# Editing a minibinder against a DUF551 domain-containing protein

The target was a DUF551 domain-containing protein from Mucilaginibacter.

Target sequence: MNWISIKDKLPAEHEPVLVLMTTEEDDHIKFNNMQVAYHAGNQWIGKDTGLREVSHWLPLPPAPKAPKDKHFEAVKFASDTVMSHYVPADTHAQSFSFEITVEGKQHTAYYEKDADGYWDFTKYTQ

Starting binder: SSYSLEELFDRAEEAIEAGNSEELIEIIASITGSLLLEGYDYELMYQFASSMVNAIKNGKSAEALKKILSEYRKKFGLKSN

A model of the two together, with the target as the first chain:
Amino acid sequence: MNWISIKDKLPAEHEPVLVLMTTEEDDHIKFNNMQVAYHAGNQWIGKDTGLREVSHWLPLPPAPKAPKDKHFEAVKFASDTVMSHYVPADTHAQSFSFEITVEGKQHTAYYEKDADGYWDFTKYTQ
Amino acid sequence: SSYSLEELFDRAEEAIEAGNSEELIEIIASITGSLLLEGYDYELMYQFASSMVNAIKNGKSAEALKKILSEYRKKFGLKSN
């Protein structure tokens, strides 16, 4: 998973990120324990009041641009959103791949670990 | 032959009911790819995918997963059966 623990690293001040907040109760519904927020002055500041205890954060990927290849951007985005499911348990692994389907066509997405230990999309094949 | 967004959501519900987490993850990827190509709100798409993948990883119930799908059908303006 590419979720980053606040115990390991904090984002740059004022940088909007997706935060995961600790929920105290209900196992049924967790989708409202995430929102966009930023960290500044040793606190988390979100759109809504009463941010609960933040445990993890995830960088927002850049907004899609008018791309030279919309299909490439869709494959990369789709891959990035699910890649945490496929990250190897072996912490020494330096690469992995998995299959996804976009526009009814199967692709293999490839990831490599960078110098900081984060996984980056490198390419896809068909 | 590609599925519409509404069909992909229907297939995601079927995968949840079948307990097939691997198929569900694949369908989520297909949904997010299609959403981007159709020009939906980027932050909403990212919140959807993160919510589903995190819920699957944490072993949430089929009912919880279906509720996430139902809420995002509404947010994306999709009809449900």

All structures and binding outcomes here were predicted by a model, and none was measured in an experiment.

## Binder helix 3 and the edge near target P64

Mutant A49P/I68L behaved in the prediction as a severely compromised binder. Binder A49, in helix 3, had rested on target T81, and I68, in helix 4, on target F31. The mutant could not be placed reliably. Proline lacks the backbone NH a helix needs, making it the likelier cause, though neither edit was tested alone.

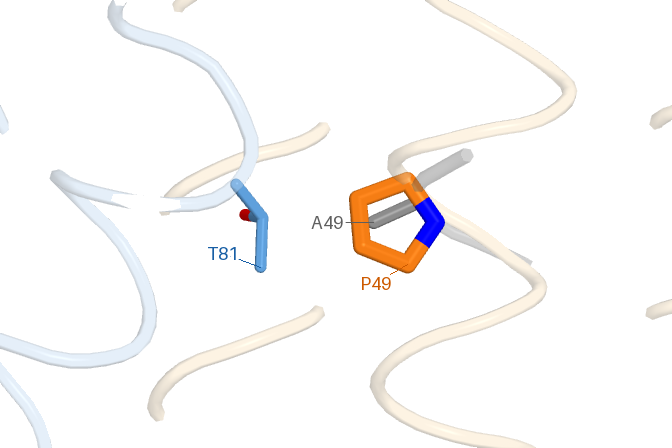
A49P beside target T81, with the old side chain in gray, the new one in orange and the target in blue. The close-ups each come from a single predicted structure, whose polar contacts are dashed; only those that persist from model to model count as bonds in the text.

After L36F, predicted affinity was about level with the starting design, which remained the current lead. The ring on binder helix 2 met the same target residues as the leucine: P64, E73, A74 and F77. Binder T32 reached target A78 but lost its hydrogen bond to target T81, so gains and losses may have cancelled.

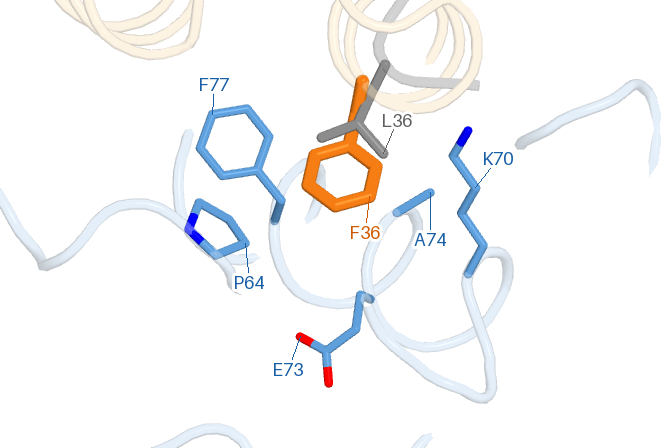
L36F among target P64, K70, E73, A74 and F77.

When Y42E/S50V/K60N was applied, predicted binding went down. Binder Y42, in helix 3, had covered target P61, A63 and P64, whereas glutamate only grazed target F77. Binder positions 50 and 60 lost what little contact they had, and the pose shifted. The loss may reflect giving up the tyrosine's packing with little in return.

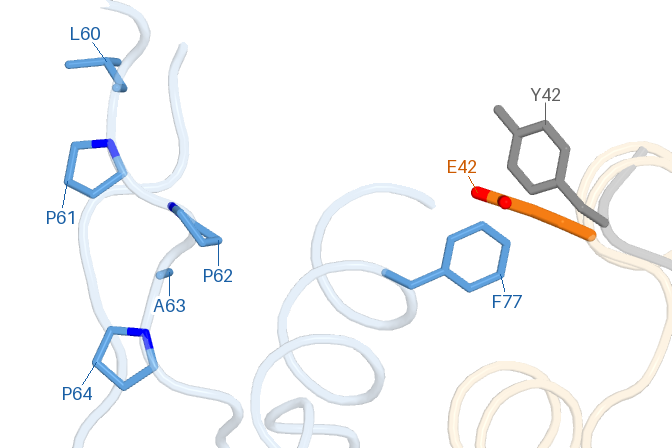
Y42E with target L60 through P64 and F77.

Mutant Y42K/N54A was modelled as an improved binder and became the current lead. The pose again shifted, releasing target P64, and binder A54 gave up the asparagine's contact with target M34. This time binder K42 lay against target F77, while binder A29 and T32 gained packing on target A78 and T81, respectively. Lysine's longer hydrocarbon stem may suit an aromatic ring better than glutamate does, although N54A could share the credit.

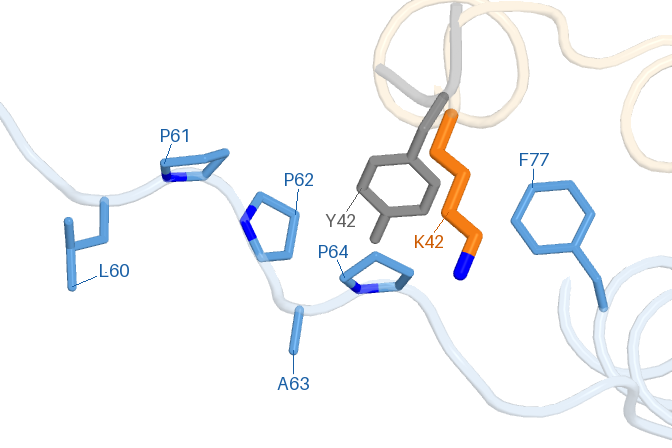
Y42K with target L60 through P64 and F77.

## The helical face around target T81 and V82

After I25L/L36A, the binder showed a large predicted loss in affinity relative to the current lead. In helix 2, binder I25 had spanned target V82, H85 and Y86, but leucine kept only H85. Alanine at binder position 36 kept target A74 and lost E73 and F77. Thinner packing at two separate points along the helix plausibly explained the drop.

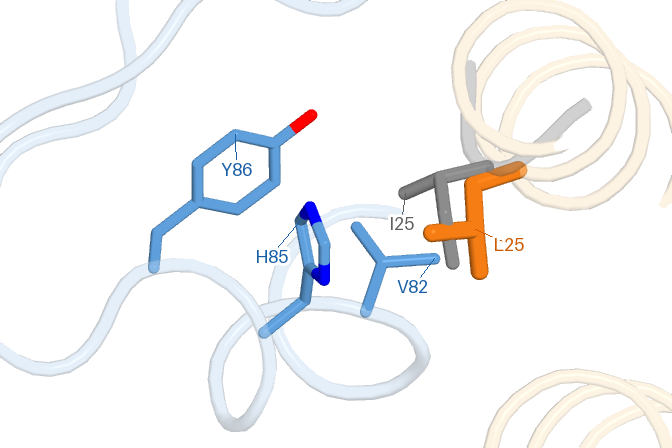
I25L beside target V82, H85 and Y86.

With A29K/G33S/A49P applied, predicted binding fell sharply, and no dependable bound arrangement emerged. Binder A29 had nestled among target A78, V82 and I100, G33 had skimmed target A74 and A78, and A49 had touched target T81. Crowding along helix 2, a proline in helix 3, or both could have been responsible.

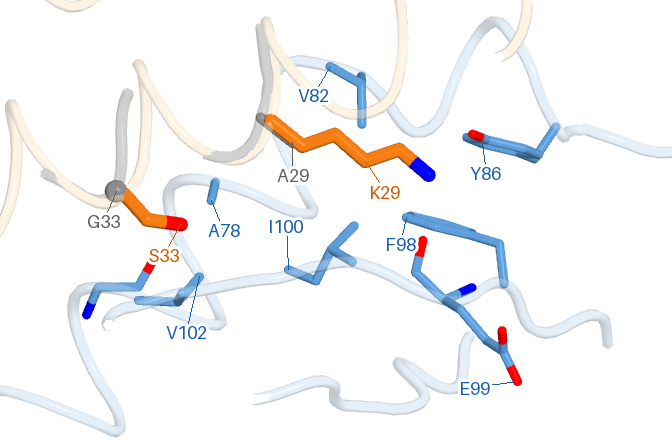
A29K and G33S laid onto the earlier design's pose, near target A74, A78, V82 and I100.

Mutant A29Q came out of the prediction as a badly compromised binder. This edit alone left the complex without a trustworthy pose. The alanine methyl had fitted between target A78 and V82 on the helical side and I100 on the strand, a space probably too tight and nonpolar for glutamine.

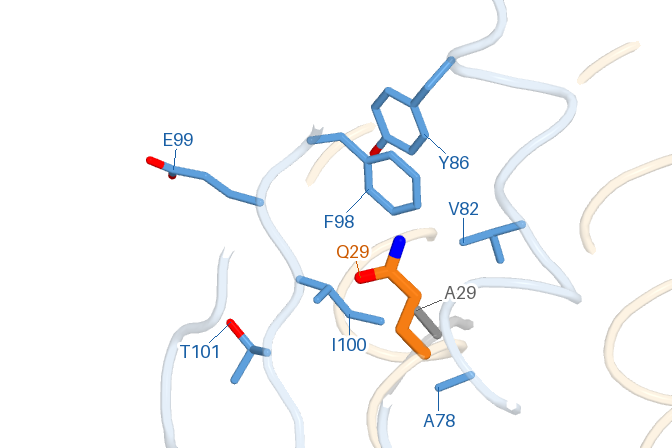
A29Q with target A78, V82, Y86 and F98 through T101.

After A49K, computed affinity was far below that of the current lead. The lysine kept target T81 and added F77, but binder I25, I28 and A29 lost contact with target Y86, V82 and I100, respectively. A long side chain on helix 3 seemed to gain its own contact at the expense of helix 2.

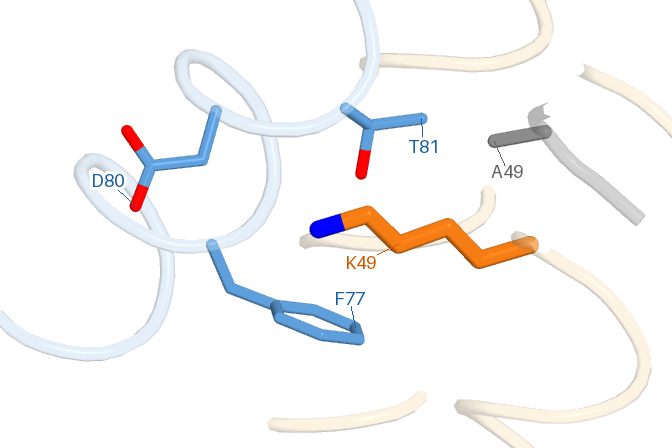
A49K beside target F77, D80 and T81.

When L37I/Y46F was applied, modelled binding went down. Binder I37, in helix 2, retained the leucine's contacts with target K70, A74 and E103. In helix 3, F46 only brushed target F77 and T81, where tyrosine had packed, and binder A29 and T32 lost packing on target A78 and T81. Either edit could have loosened the fit.

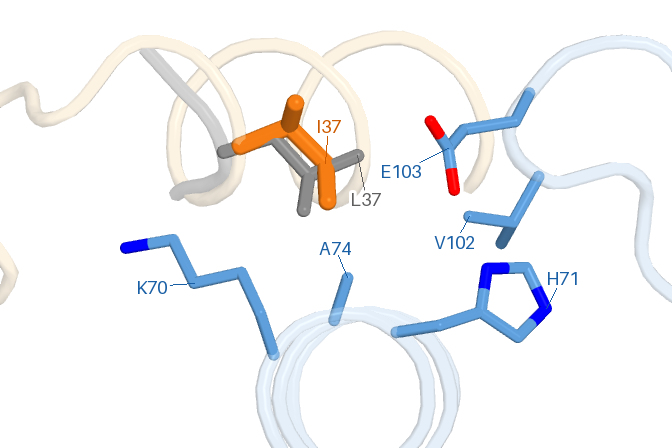
L37I among target K70, H71, A74, V102 and E103.

Mutant L36F, now made alongside the retained Y42K/N54A, behaved as an improved binder in the model and became the current lead. Phenylalanine met target E73, A74 and F77 just as leucine had, while binder A29 lost target A78, so the contacts alone did not explain the gain. The broader ring may have filled this site better in the shifted pose, since the same edit had been neutral in the starting design.

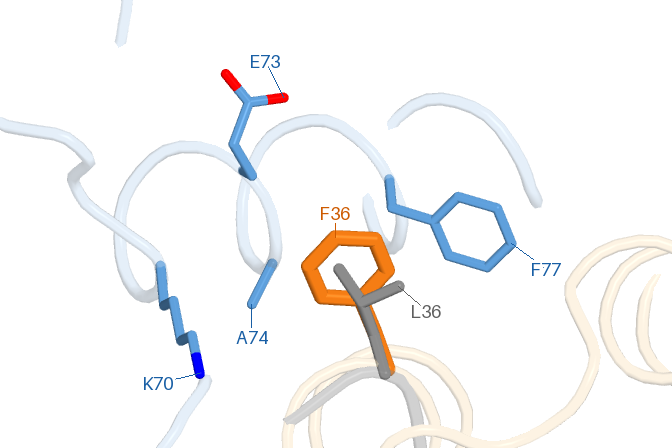
L36F among target K70, E73, A74 and F77.

After I25L alone, the binder showed a steep loss in predicted affinity. Leucine still reached target V82, H85 and Y86, but binder I28 lost its packing on target V82, and T32 its packing on target T81. Leucine matches isoleucine in size but branches farther from the backbone, which suggested that shape at this position governed how helix 2 settled.

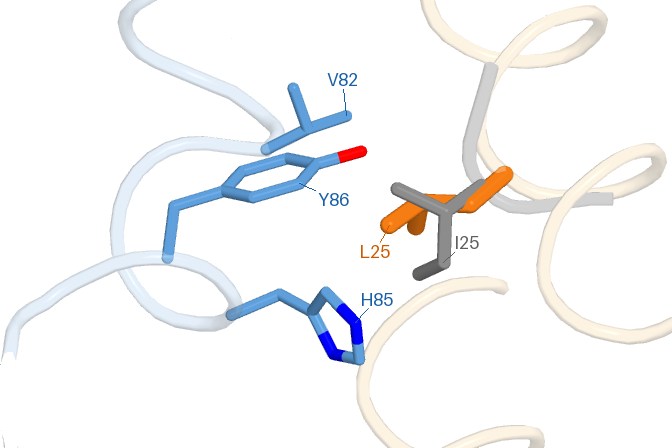
I25L with target V82, H85 and Y86.

With E22R/Y46S/A49G applied, predicted binding stayed about flat, and the edits were not kept. In helix 2, binder R22 lacked the glutamate's hydrogen bond to target H85. In helix 3, S46 and G49 only skimmed target F77 and T81, respectively. Binder I28 also lost target V82, and T32 its hydrogen bond to target T81. The contacts did not explain why so many losses were tolerated.

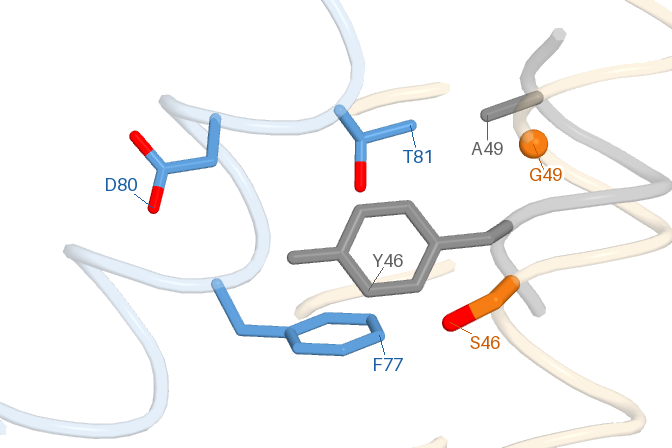
Y46S and A49G beside target F77, D80 and T81.

## The helical face and the strand and loop at target T101 to E103

Mutant S30T/T32F was predicted to be a much poorer binder. In helix 2, binder T30 preserved the serine's hydrogen bond to the backbone of target T101 and added packing there. Binder F32 still touched target F77 and T81 but had no hydroxyl to bond with T81, and binder I28, K42 and Y46 each lost packing. The bulky ring may have propped the surfaces apart, though it was not tested alone.

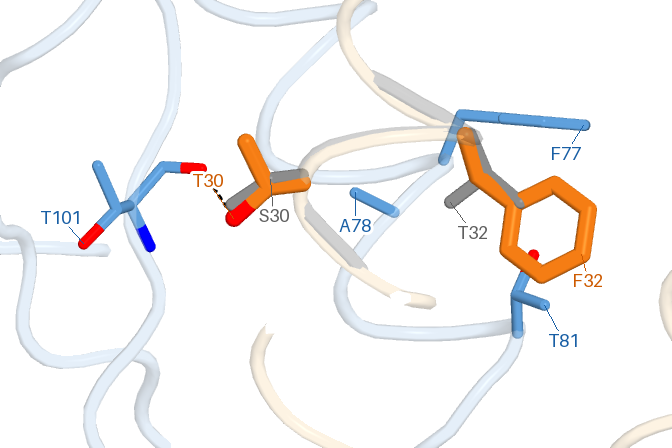
T32F and S30T with target F77, A78, T81 and T101.

After A29V/F36Y/L37I, expected affinity dropped far below that of the current lead. Binder V29 and I37 kept their predecessors' partners, and Y36 added contact with target K70 and a hydrogen bond to target E73. However, binder E22 and T32 lost their hydrogen bonds to target H85 and T81, and I28 left target V82. Extra bulk at position 29 was a plausible cause, given A29Q, but the other edits could have contributed.

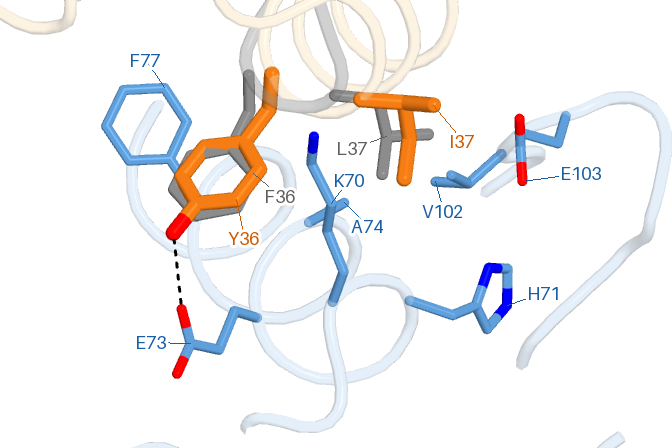
F36Y and L37I near target K70, E73, A74, F77 and E103.

When S2N was applied, computed binding stayed essentially flat, and the current lead was retained. Both serine and asparagine leaned on target E103 from a loop at the binder's N terminus. This peripheral site appeared to accept either small polar residue.

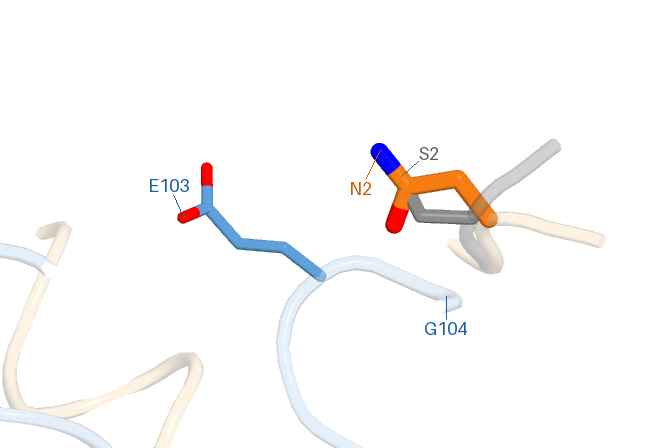
S2N beside target E103 and G104.

## Target H85 and the helical face leading to it

Mutant I25V/M45I/Y46R behaved as an improved binder in the prediction and became the current lead. Binder V25 held target V82, H85 and Y86. In helix 3, I45 and R46 both lay against target F77, though position 46 lost target T81 and binder T32 lost target F77. No new contact explained the gain, and no single edit could be credited. Valine does share isoleucine's branch at the beta carbon, which may be why it was accommodated where leucine was not.

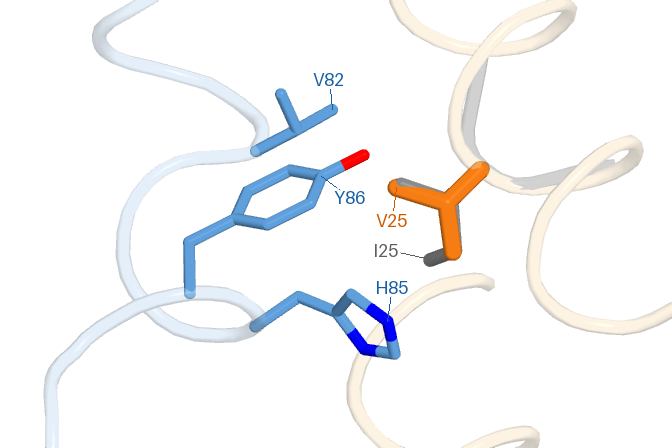
I25V beside target V82, H85 and Y86.

After E22G, the binder showed predicted parity in affinity with the current lead, and the edit was not carried forward. Glycine removed the hydrogen bond to target H85 and made no lasting contact of its own. As with the mutant containing E22R, that bond seemed to be worth little, perhaps because water competes for it.

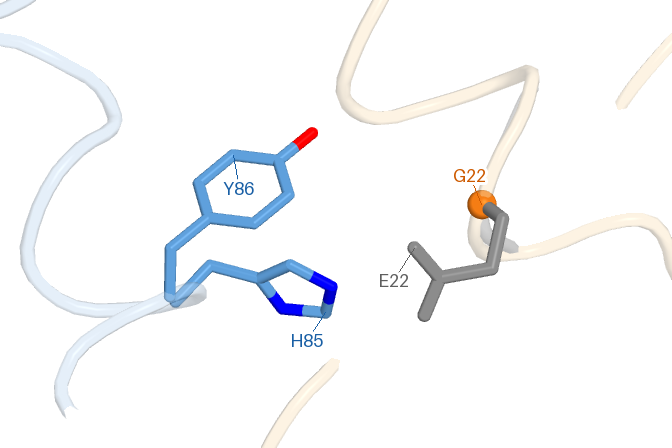
E22G near target H85 and Y86.

With I28T/L37Y/V53P applied, predicted binding went down steeply. Binder I28, in helix 2, and V53, in helix 3, had both covered target V82, and neither replacement did. Binder Y37 added target H71 and a backbone hydrogen bond with target K70, while P53 met target T81 and H85. These contacts apparently could not make up for lost nonpolar packing and a proline within a helix.

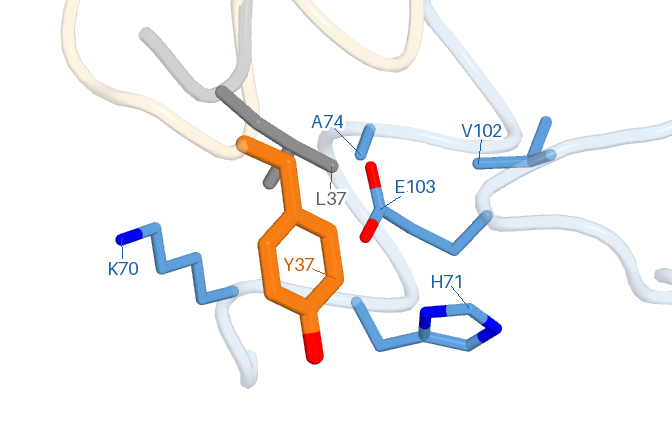
L37Y among target K70, H71, A74, V102 and E103.

Mutant R46Y/V53P was modelled as a severely compromised binder. The restored binder Y46 scarcely reached target F77, and P53 again traded target V82 for T81. Binder I56 and K57 moved onto target H85, while I28 lost target V82 and T32 its hydrogen bond to target T81. Tyrosine had served in earlier leads, so distortion of helix 3 by proline was the likelier explanation.

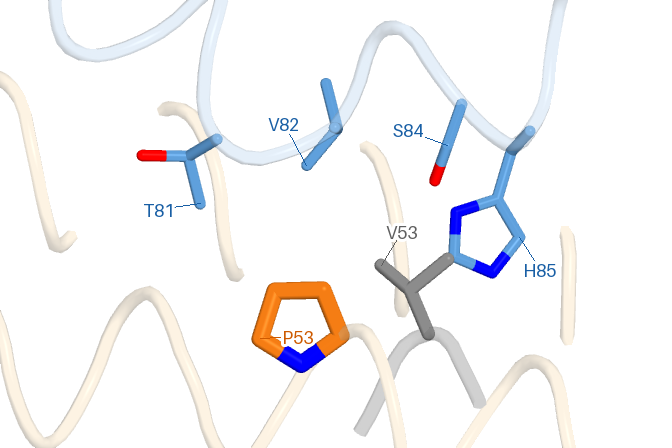
V53P with target T81, V82, S84 and H85.

## The interface as a whole

The best design carried I25V/L36F/Y42K/M45I/Y46R/N54A. It was predicted to bind far better than the starting design, with a confidently modelled interface.

Final binder: SSYSLEELFDRAEEAIEAGNSEELVEIIASITGSLFLEGYDKELIRQFASSMVAAIKNGKSAEALKKILSEYRKKFGLKSN

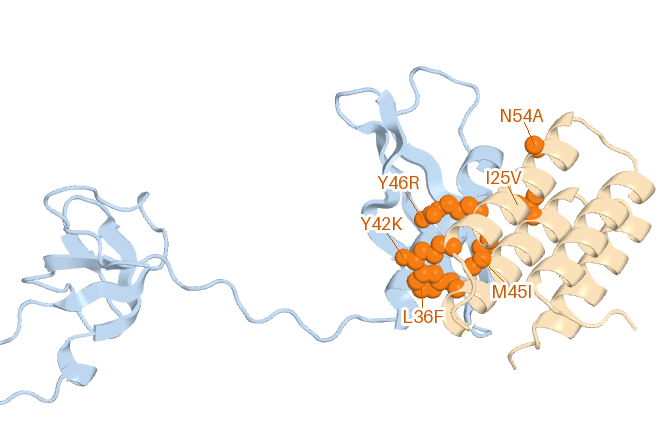
The final complex, with the target in pale blue, the binder in pale orange and the side chains that differ from the start as orange spheres.

The predictions favored a binder whose helices 2 and 3 lay closely along the target's helical face, especially A74, F77, T81 and V82. On binder helix 2, that meant beta-branched valine or isoleucine at 25, alanine at 29 and, in the shifted pose, phenylalanine at 36. Every lead also kept binder I28 and V53 for target V82, L37 for target A74, and the small hydroxyl residues S30 and T32 for hydrogen bonds to target T101 and T81, although none of these was edited alone.

On binder helix 3, the predictions favored a small residue at 49, and the best design offered target F77 the hydrocarbon portions of K42, I45 and R46. Contacts with target M34 and P61 through P64 appeared dispensable, as did the hydrogen bond from binder E22.

The predictions argued against leucine at binder position 25 and long side chains at 29 or 49. On the evidence of combined edits, they also disfavored a bulky ring at 32 and proline in helix 3. A new contact at the edited residue was generally a poor trade when its neighbors lost their fit around target T81 and V82.